The surface this nanobody covers on its target, the phage protein Gp138 N-terminal domain-containing protein, is made mostly of loops, bordered by a few strand residues and a helical glutamate.

Target sequence: MSKSIKVLDDYIEQKLYELRTTTVGRVERVNPNGTYDIQPLVMTMERGDEDGDKLPLLIEVPAIVQKVKIDGSSKLVEPDYQRGDKVLVSFCDRDVEYALQGRLSLPQDFRRHSLNDAIVIGGLS

Starting nanobody: QVQLVESGGGVVQTGDSLMLSCTVSGHTSGIKLMGWFRQTPRKQREFVAAIVARSDSEIYGNSVKGRFTVSRDNAKNMVYLRMNSLKPEDTAVYFCAVGFNNALNKHTGKYMDYWGQGTQVTVSS

Predicted starting complex, target first:
């Protein structure tokens, strides 16, 4: 492999490694507004770094609800996580601030897979 | 495009109280966290306290919980840190900081986007 192709391959691999998709976190706080403060539990490791890097505490992360039909009636299944619970967190691909309010909109900026756009999508314990 | 100016630092005695102020100016829309960090010459920057812009929830470092109170005045674009029961180990340069992410690293300031120049607090025994 030529040096130019290797440099490009290394650059692409680093960008893929940095991409946030989903991770496992621990609930550190249950907020009065129904959101959660989440500590991601999987550290990152930069190339050449023998120690990992801890992701930050994610603050006021919303959790999904589910709408189900039971005996012909629509019901909401709302989360009730507690401090210490493990959860799966997804980082949305774009800014979802207005979308979470039910508004069709352009994103406010070009952020992708941002810490601001985390959502708890399920429990693990 | 955000500017932060701290004030209120000085020399005080063990057991005294002191209040720091931070004026926040510029493009302040989109700020998610406002808070305080401190730095001594021989230690890494330490998280002190933060307030969440959306909810006014307060987050404290373990070493200051119960002694310090963070607050804000939105009308004046001010962030405050009231420090009670000061100890010699509280001696540091105190920095006001704001972040555009709902994310906090309590060991570093990595996820804060704008910083003031700092104000010295010295607590004599």
């Amino acid at each position: 492999m030529s040096k130019s192709i290797k440099v490009l391959d290394d650059y692409i691999e680093q960008k893929l490694y940095e991409l946030r998709t989903t991770t496992v976190g621990r609930v550190e706080r249950v907020n009065p507004n129904g959101t959660y403060d989440i500590q991601p539990l999987v550290m990152t490791m930069e190339r050449g770094d023998e120690d990992g890097d801890k992701l930050p505490l994610l603050i006021e992360v919303p959790a999904i609800v589910q709408k189900v039909k039971i005996d012909g009636s629509s019901k909401l299944v709302e989360p009730d996580y507690q401090r210490g619970d493990k959860v799966l967190v997804s980082f949305c691909d774009r800014d979802v601030e207005y979308a979470l309010q039910g508004r069709l909109s352009l994103p406010q900026d070009f952020r992708r897979h941002s810490l601001n756009d985390a959502i708890v999508i399920g429990g693990l314990s | 495009q955000v500017q932060l100016v701290e004030s209120g630092g000085g020399v005080v005695q063990t057991g005294d109280s002191l209040m720091l102020s931070c004026t926040v100016s510029g493009h302040t829309s989109g700020i998610k966290l406002m808070g305080w960090f401190r730095q001594t010459p021989r230690k890494q920057r330490e998280f002190v306290a933060a307030i969440v812009a959306r909810s006014d929830s307060e987050i404290y470092g373990n070493s200051v919980k119960g002694r310090f109170t963070v607050s804000r005045d939105n009308a004046k674009n001010m962030v405050y840190l009231r420090m009670n029961s000061l100890k010699p180990e509280d001696t540091a340069v105190y920095f006001c900081a704001v972040g555009f992410n709902n994310a906090l690293n309590k060991h570093t300031g990595k996820y804060m986007d704008y910083w003031g120049q700092g104000t010295q607090v010295t607590v004599s025994s």

Numbering runs sequentially along each chain, without an antibody scheme. CDR3 lies along target P56 to I59 and reaches target L115 and N116, CDR2 meets target R29, I59 and E60, and CDR1 touches target I59 and E97. Residues belong to the binder unless marked as the target's.

All structures and binding effects here are computed, so they are plausible estimates rather than measurements. Each step mutates the baseline, the best design so far.

## Step 1: N102L, N105D

N102 rests on target I59 and makes backbone hydrogen bonds to target I59 and N116, while N105 grazes target K54 and P56. For binding, the pair is predicted to be beneficial, and it enters the baseline.

L102 keeps the same contacts, and D105 stays peripheral. Leucine is plausibly a better neighbour for an isoleucine than a polar amide is, though the two mutations cannot be separated.

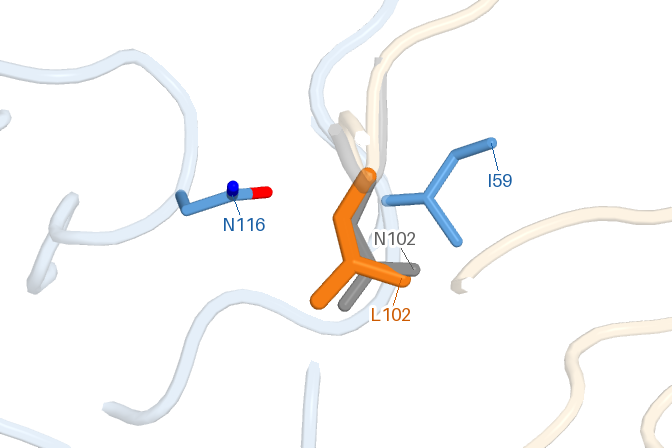
N102L beside target I59 and N116, with the old side chain gray, the new one orange and target residues blue. Here and below, any dashes link polar atoms that lie close in one sampled model; the text counts only contacts that most of the models share.

## Step 2: R54F, N101R

R54 holds target E60 through a salt bridge and a hydrogen bond to its backbone; N101 brushes target S114 and N116. Carrying these mutations, the modelled complex appears less stable than the baseline, which stands.

R101 lies against target N116 and S57 gains a hydrogen bond to target E60, but F54 finds no lasting partner. Losing the charge pair is the likely cost.

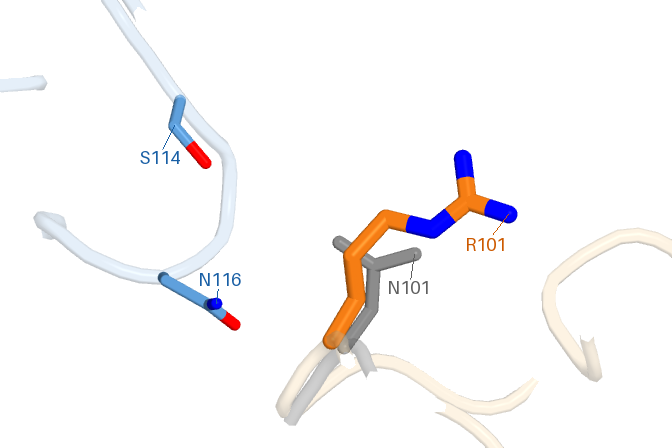
N101R with target S114 and N116.

## Step 3: L102T, Y111D

L102 sits against target I59, and Y111 covers target P56 and L115. If tested, this variant is expected to come out far behind the baseline, so it is dropped.

T102 keeps the backbone bonds and adds a hydrogen bond to target N116, but stops packing against target I59. D111 retains target P56 and loses target L115. Both changes strip away nonpolar contact, which new polar bonds apparently cannot replace.

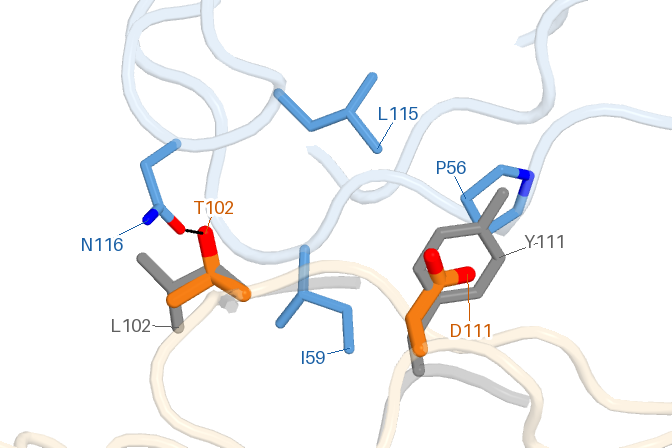
L102T and Y111D with target P56, I59, L115 and N116.

## Step 4: F100Y, L102M

F100 bonds to target N116 through its backbone, and the L102 side chain meets target I59. The predicted effect on binding is neutral, and the baseline stays.

Y100 preserves its backbone bond, while M102 lies across target I59 and E60. Position 102 seems to accept another flexible hydrophobic side chain of similar size.

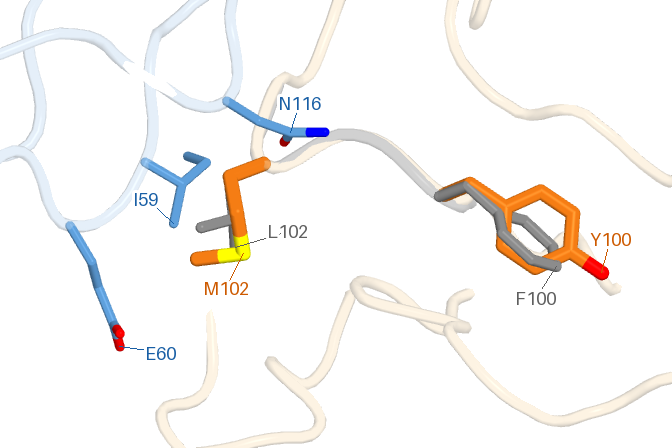
L102M and F100Y with target I59, E60 and N116.

## Step 5: L33F, S55D

L33 leans on target I59, and S55 hydrogen-bonds to target E60. With both mutations, the computed complex looks much less stable than the baseline, and neither is kept.

F33 only skims target I59, and D55 puts a carboxylate near that of target E60. Poorer packing and charge repulsion could both contribute.

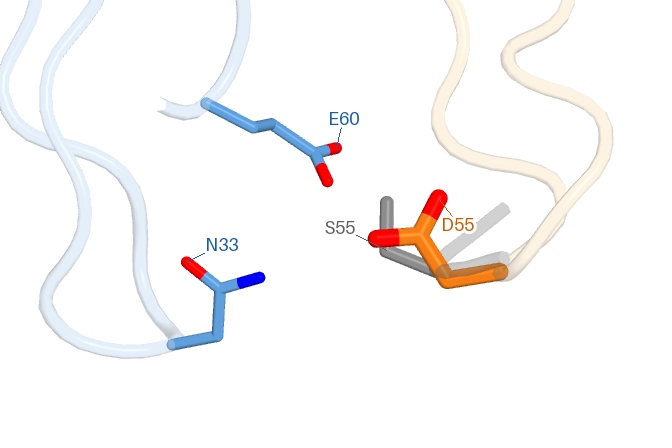
S55D with target N33 and E60.

## Step 6: R54L, F100L, A103D, L104F

R54 pairs with target E60, and A103 nestles against target P56 and L115. The backbones of F100 and L104 bond to target N116 and L57, respectively. In a test, the variant is predicted to trail the baseline by a wide margin, and it is set aside.

No reliable binding arrangement emerges, so there are no new contacts to read. Removing a salt bridge while bringing charge to a nonpolar patch is a plausible cause.

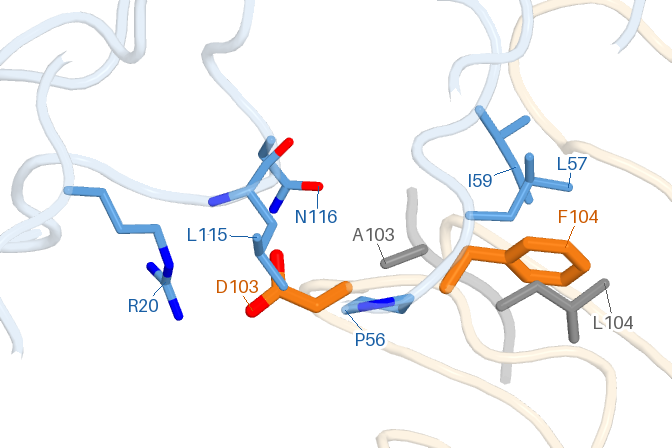
A103D and L104F laid onto the baseline's pose, near target P56, L57, I59 and L115.

## Step 7: S55D, S57P

S55 hydrogen-bonds to target E60, and S57 to target R29. For binding, this pair is computed to be detrimental, leaving the baseline unchanged.

D55 finds a hydrogen bond to target N33 but again sits near target E60. Proline gives up the bond to target R29, and R54 loses its bond to the target E60 backbone. I suspect both repulsion and a thinner hydrogen-bond network.

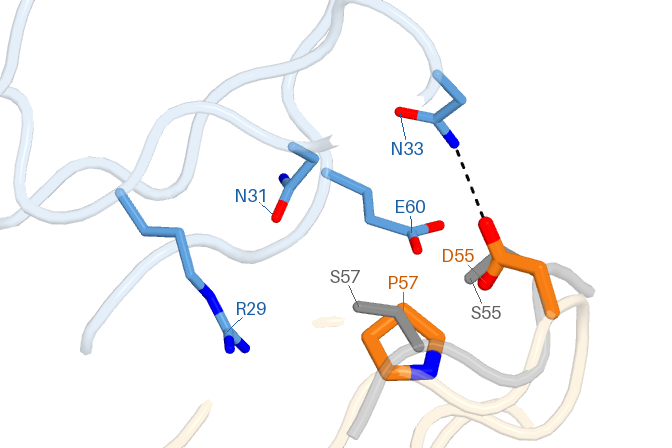
S55D and S57P with target R29, N31, N33 and E60.

## Step 8: V52I, L104F

V52 touches target E60, and L104 pairs backbone to backbone with target L57. Carrying these mutations, the predicted complex appears far less stable than the baseline, and they are discarded.

I52 reaches target I59 and E60, while F104 keeps its backbone bond and also contacts target I59. These contacts do not explain the drop; crowding around target I59 is only a guess.

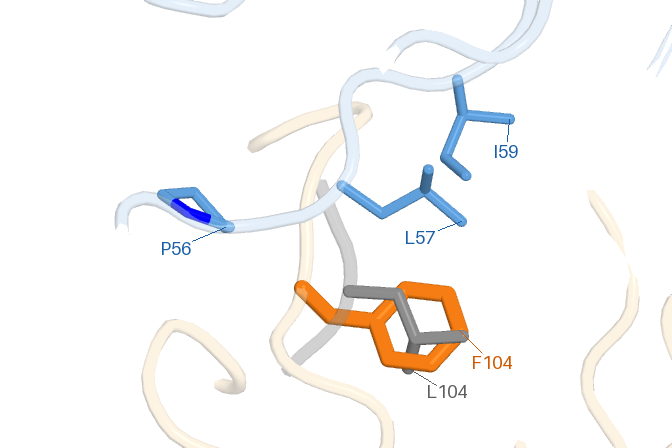
L104F with target P56, L57 and I59.

## Step 9: L33A, S55R, N101D, L102F

L33 and L102 both press on target I59, S55 bonds to target E60, and N101 lightly touches target S114 and N116. If tested, this set is expected to finish far behind, so the baseline holds.

The nanobody cannot be placed with confidence. Shrinking one partner of target I59 and enlarging another may spoil the fit, but any of the four mutations could be responsible.

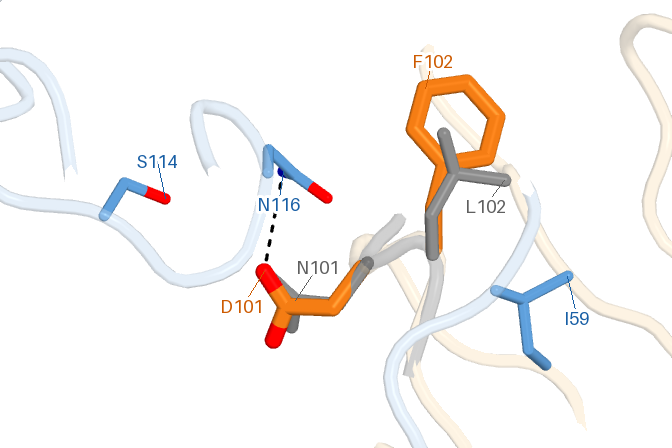
L102F and N101D with target I59, S114 and N116.

## Step 10: L104W, Y111P

L104 makes its main-chain bond to target L57, and Y111 lies over target P56 and L115. The predicted effect on binding is strongly detrimental, and the pair is left behind.

There is no dependable model of this complex. Tryptophan adds considerable bulk, while proline removes an aromatic ring and constrains the backbone, so either might distort CDR3.

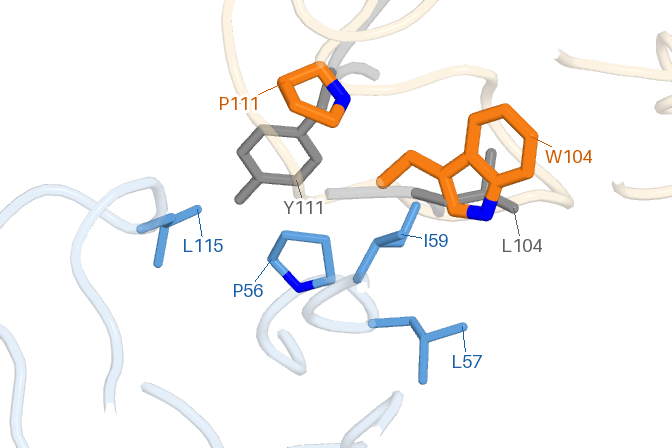
L104W and Y111P with target P56, L57, I59 and L115.

## Step 11: S57H, K106T

S57 hydrogen-bonds to target R29, and K106 just reaches target L57. With these mutations, the modelled complex appears about as stable as the baseline, which is retained.

H57 rests on target R29 and hydrogen-bonds to both it and target D37, whereas T106 has no persistent contact. The changes may offset each other, or both may matter little.

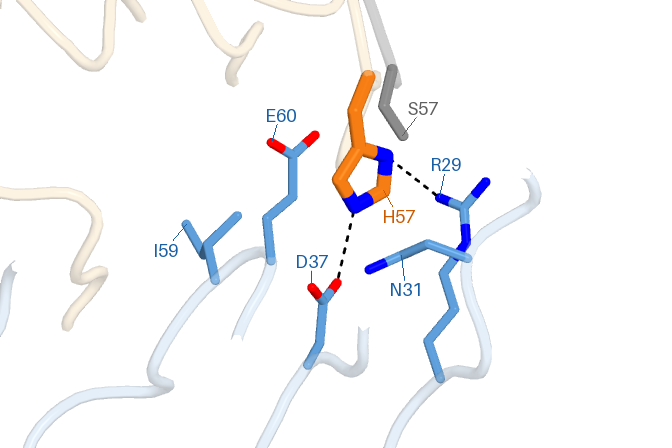
S57H with target R29, N31, D37, I59 and E60.

## Step 12: N101G, A103V

N101 makes glancing contact with target S114 and N116, and A103 sits on target P56 and L115. If tested, this pair is expected to come out ahead, and it joins the baseline.

V103 meets the same two residues, G101 grazes target N116, and F100 loses its backbone bond to that asparagine. Valine may fill the nonpolar patch more fully, and glycine may let the loop settle, but neither is tried alone.

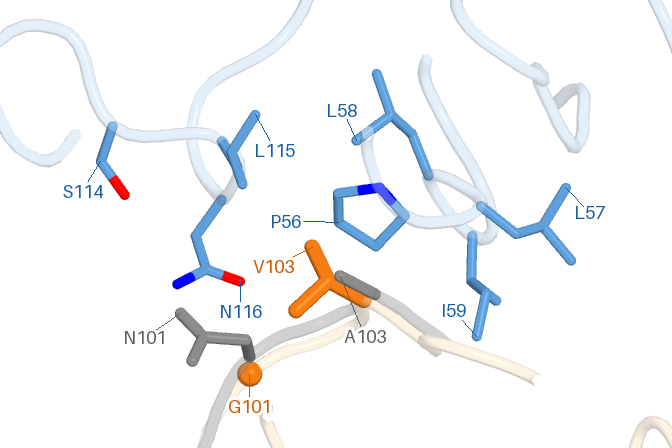
A103V and N101G with target P56 to I59 and S114 to N116.

## Step 13: I59V, L104I

Binder I59 packs against target I59, and L104 bonds to the target L57 backbone. For binding, the mutations are predicted to be detrimental, and they are not kept.

V59 makes only faint contacts, and L33 comes away from target I59. I104 keeps its backbone bond and now touches that isoleucine. Despite added contacts from V52 and V103, looser packing at binder positions 33 and 59 may dominate.

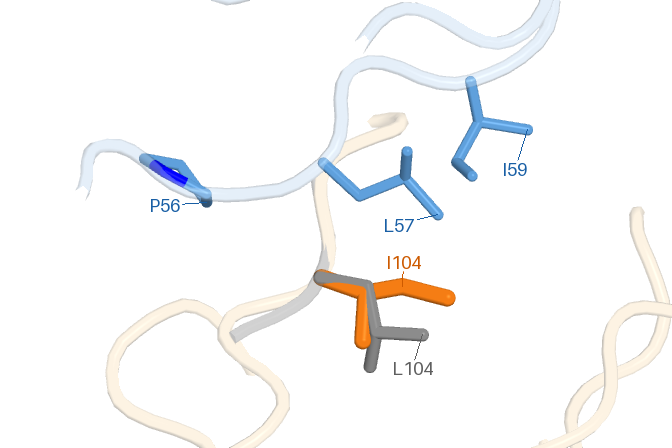
L104I with target P56, L57 and I59.

## Step 14: R54H, Y111I

R54 forms the salt bridge to target E60, and Y111 covers target P56 and L115. Carrying this pair, the computed complex appears less stable, so the baseline remains.

H54 offers target E60 a hydrogen bond without a salt bridge, and I111 scarcely reaches either of the tyrosine's partners. Each looks like a weaker version of the interaction it replaces.

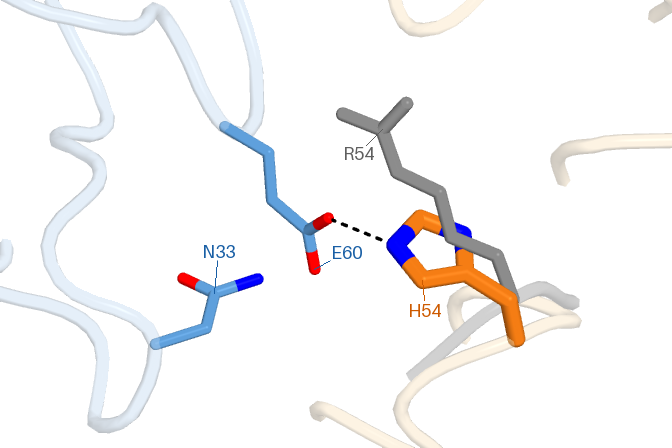
R54H with target N33 and E60.

## Step 15: V52T, R54Y, S55D, L102R

V52 now only brushes target I59 and E60, R54 and S55 bond to target E60, and L102 rests on target I59. In a test, the variant is expected to fall behind the baseline, and it is dropped.

T52 stays marginal, Y54 contacts target N33 and E60, and D55 forms a salt bridge with target R29. R102 keeps the backbone bonds, adds others and lies along target I59 and E60. However, the R54 salt bridge is gone, S57 and E58 release target R29, and binder I59 leaves target I59. The new contacts probably do not repay those CDR2 losses.

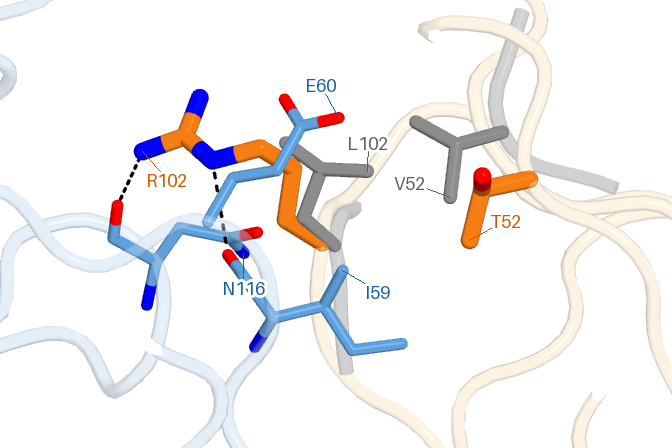
L102R and V52T with target I59, E60 and N116.

## Step 16: V52Y, S55R, D105L, Y111F

V52 skims target I59 and E60, S55 bonds to target E60, D105 grazes target P56, and Y111 covers target P56 and L115. The computed effect on binding is severely detrimental, and the baseline is unchanged.

The prediction gives no trustworthy placement. Two large side chains replacing small ones might overfill the CDR2 face, although there are no contacts to confirm it.

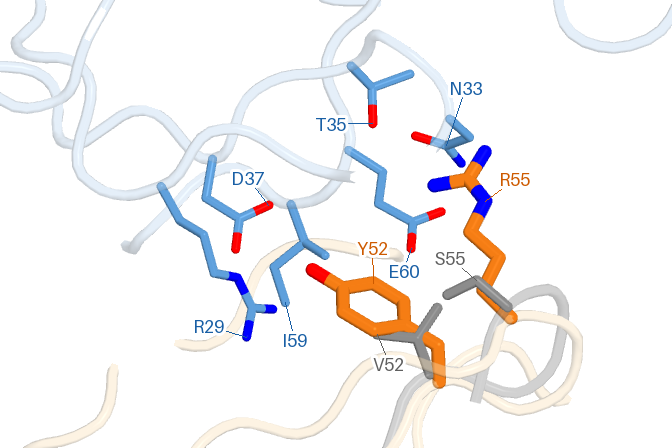
S55R and V52Y laid onto the baseline's pose, near target R29, N33, D37, I59 and E60.

## Step 17: S55T, D56G, I59Y, K106R

S55 bonds to target E60, D56 has no steady partner, binder I59 meets target I59, and K106 brushes target L57. Carrying all four, the modelled complex appears more stable than the baseline, and they are kept.

T55 retains its hydrogen bond and adds packing against target E60, while G56 stays out of contact. Y59 spreads over target R29, D37, L57 and I59, hydrogen-bonding to the aspartate. R106 lies on target L57 and bonds to target Q39, though it approaches the positive target K54. The broader coverage plausibly outweighs that repulsion and the lost hydrogen bonds from R54 to the target E60 backbone and from S57 to target R29. No single mutation can claim the gain.

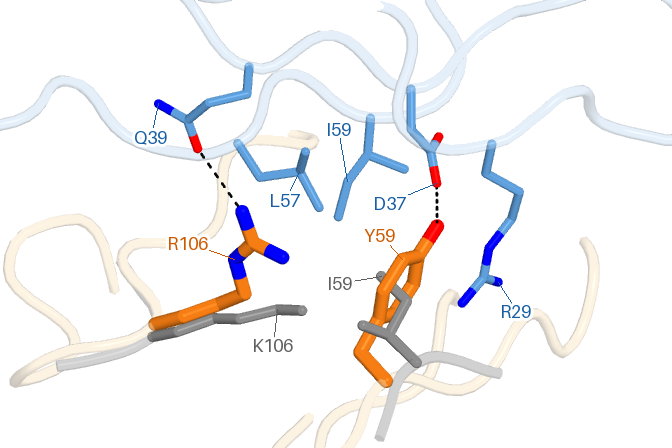
I59Y and K106R with target R29, D37, Q39, L57 and I59.

## The resulting design

The best design overall comes from step 17 and carries S55T, D56G, I59Y, N101G, N102L, A103V, N105D and K106R. It is predicted to bind far better than the start, with a confidently modelled interface.

Final sequence: QVQLVESGGGVVQTGDSLMLSCTVSGHTSGIKLMGWFRQTPRKQREFVAAIVARTGSEYYGNSVKGRFTVSRDNAKNMVYLRMNSLKPEDTAVYFCAVGFGLVLDRHTGKYMDYWGQGTQVTVSS

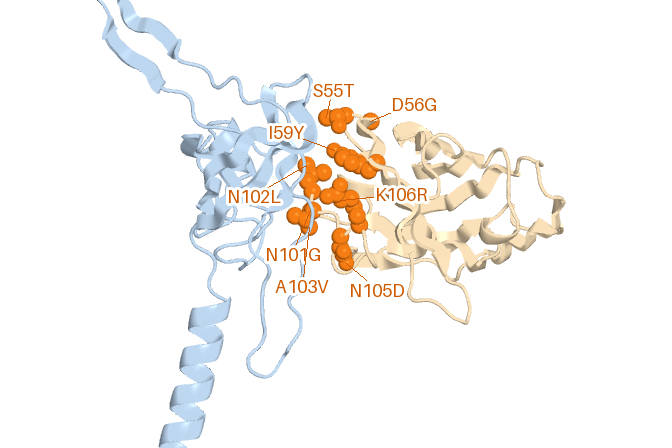
The whole final complex, with the target pale blue, the binder pale orange and side chains that differ from the start as orange spheres.

## What this target wants

The predictions favor a CDR3 that pairs its backbone with target I59 and L57 through positions 102 and 104, with nonpolar packing around those bonds. That means leucine or methionine at 102, a small hydrophobe such as valine at 103, leucine at 104, and tyrosine at 111 over target P56 and L115. In CDR1, L33 adds to the cover on target I59, and K32, never varied, pairs with target E97.

Around target E60, they favor arginine at 54 and a small hydroxyl side chain at 55. Tyrosine at 59 and arginine at 106 extend the interface to target D37 and Q39, combining packing with hydrogen bonds.

Because mutations always come in groups, the warnings are inferences too. The predictions disfavor giving up R54 or Y111, placing aspartate or arginine at 55, resizing L33, putting aromatic bulk at 104, and bringing negative charge onto target P56 and L115.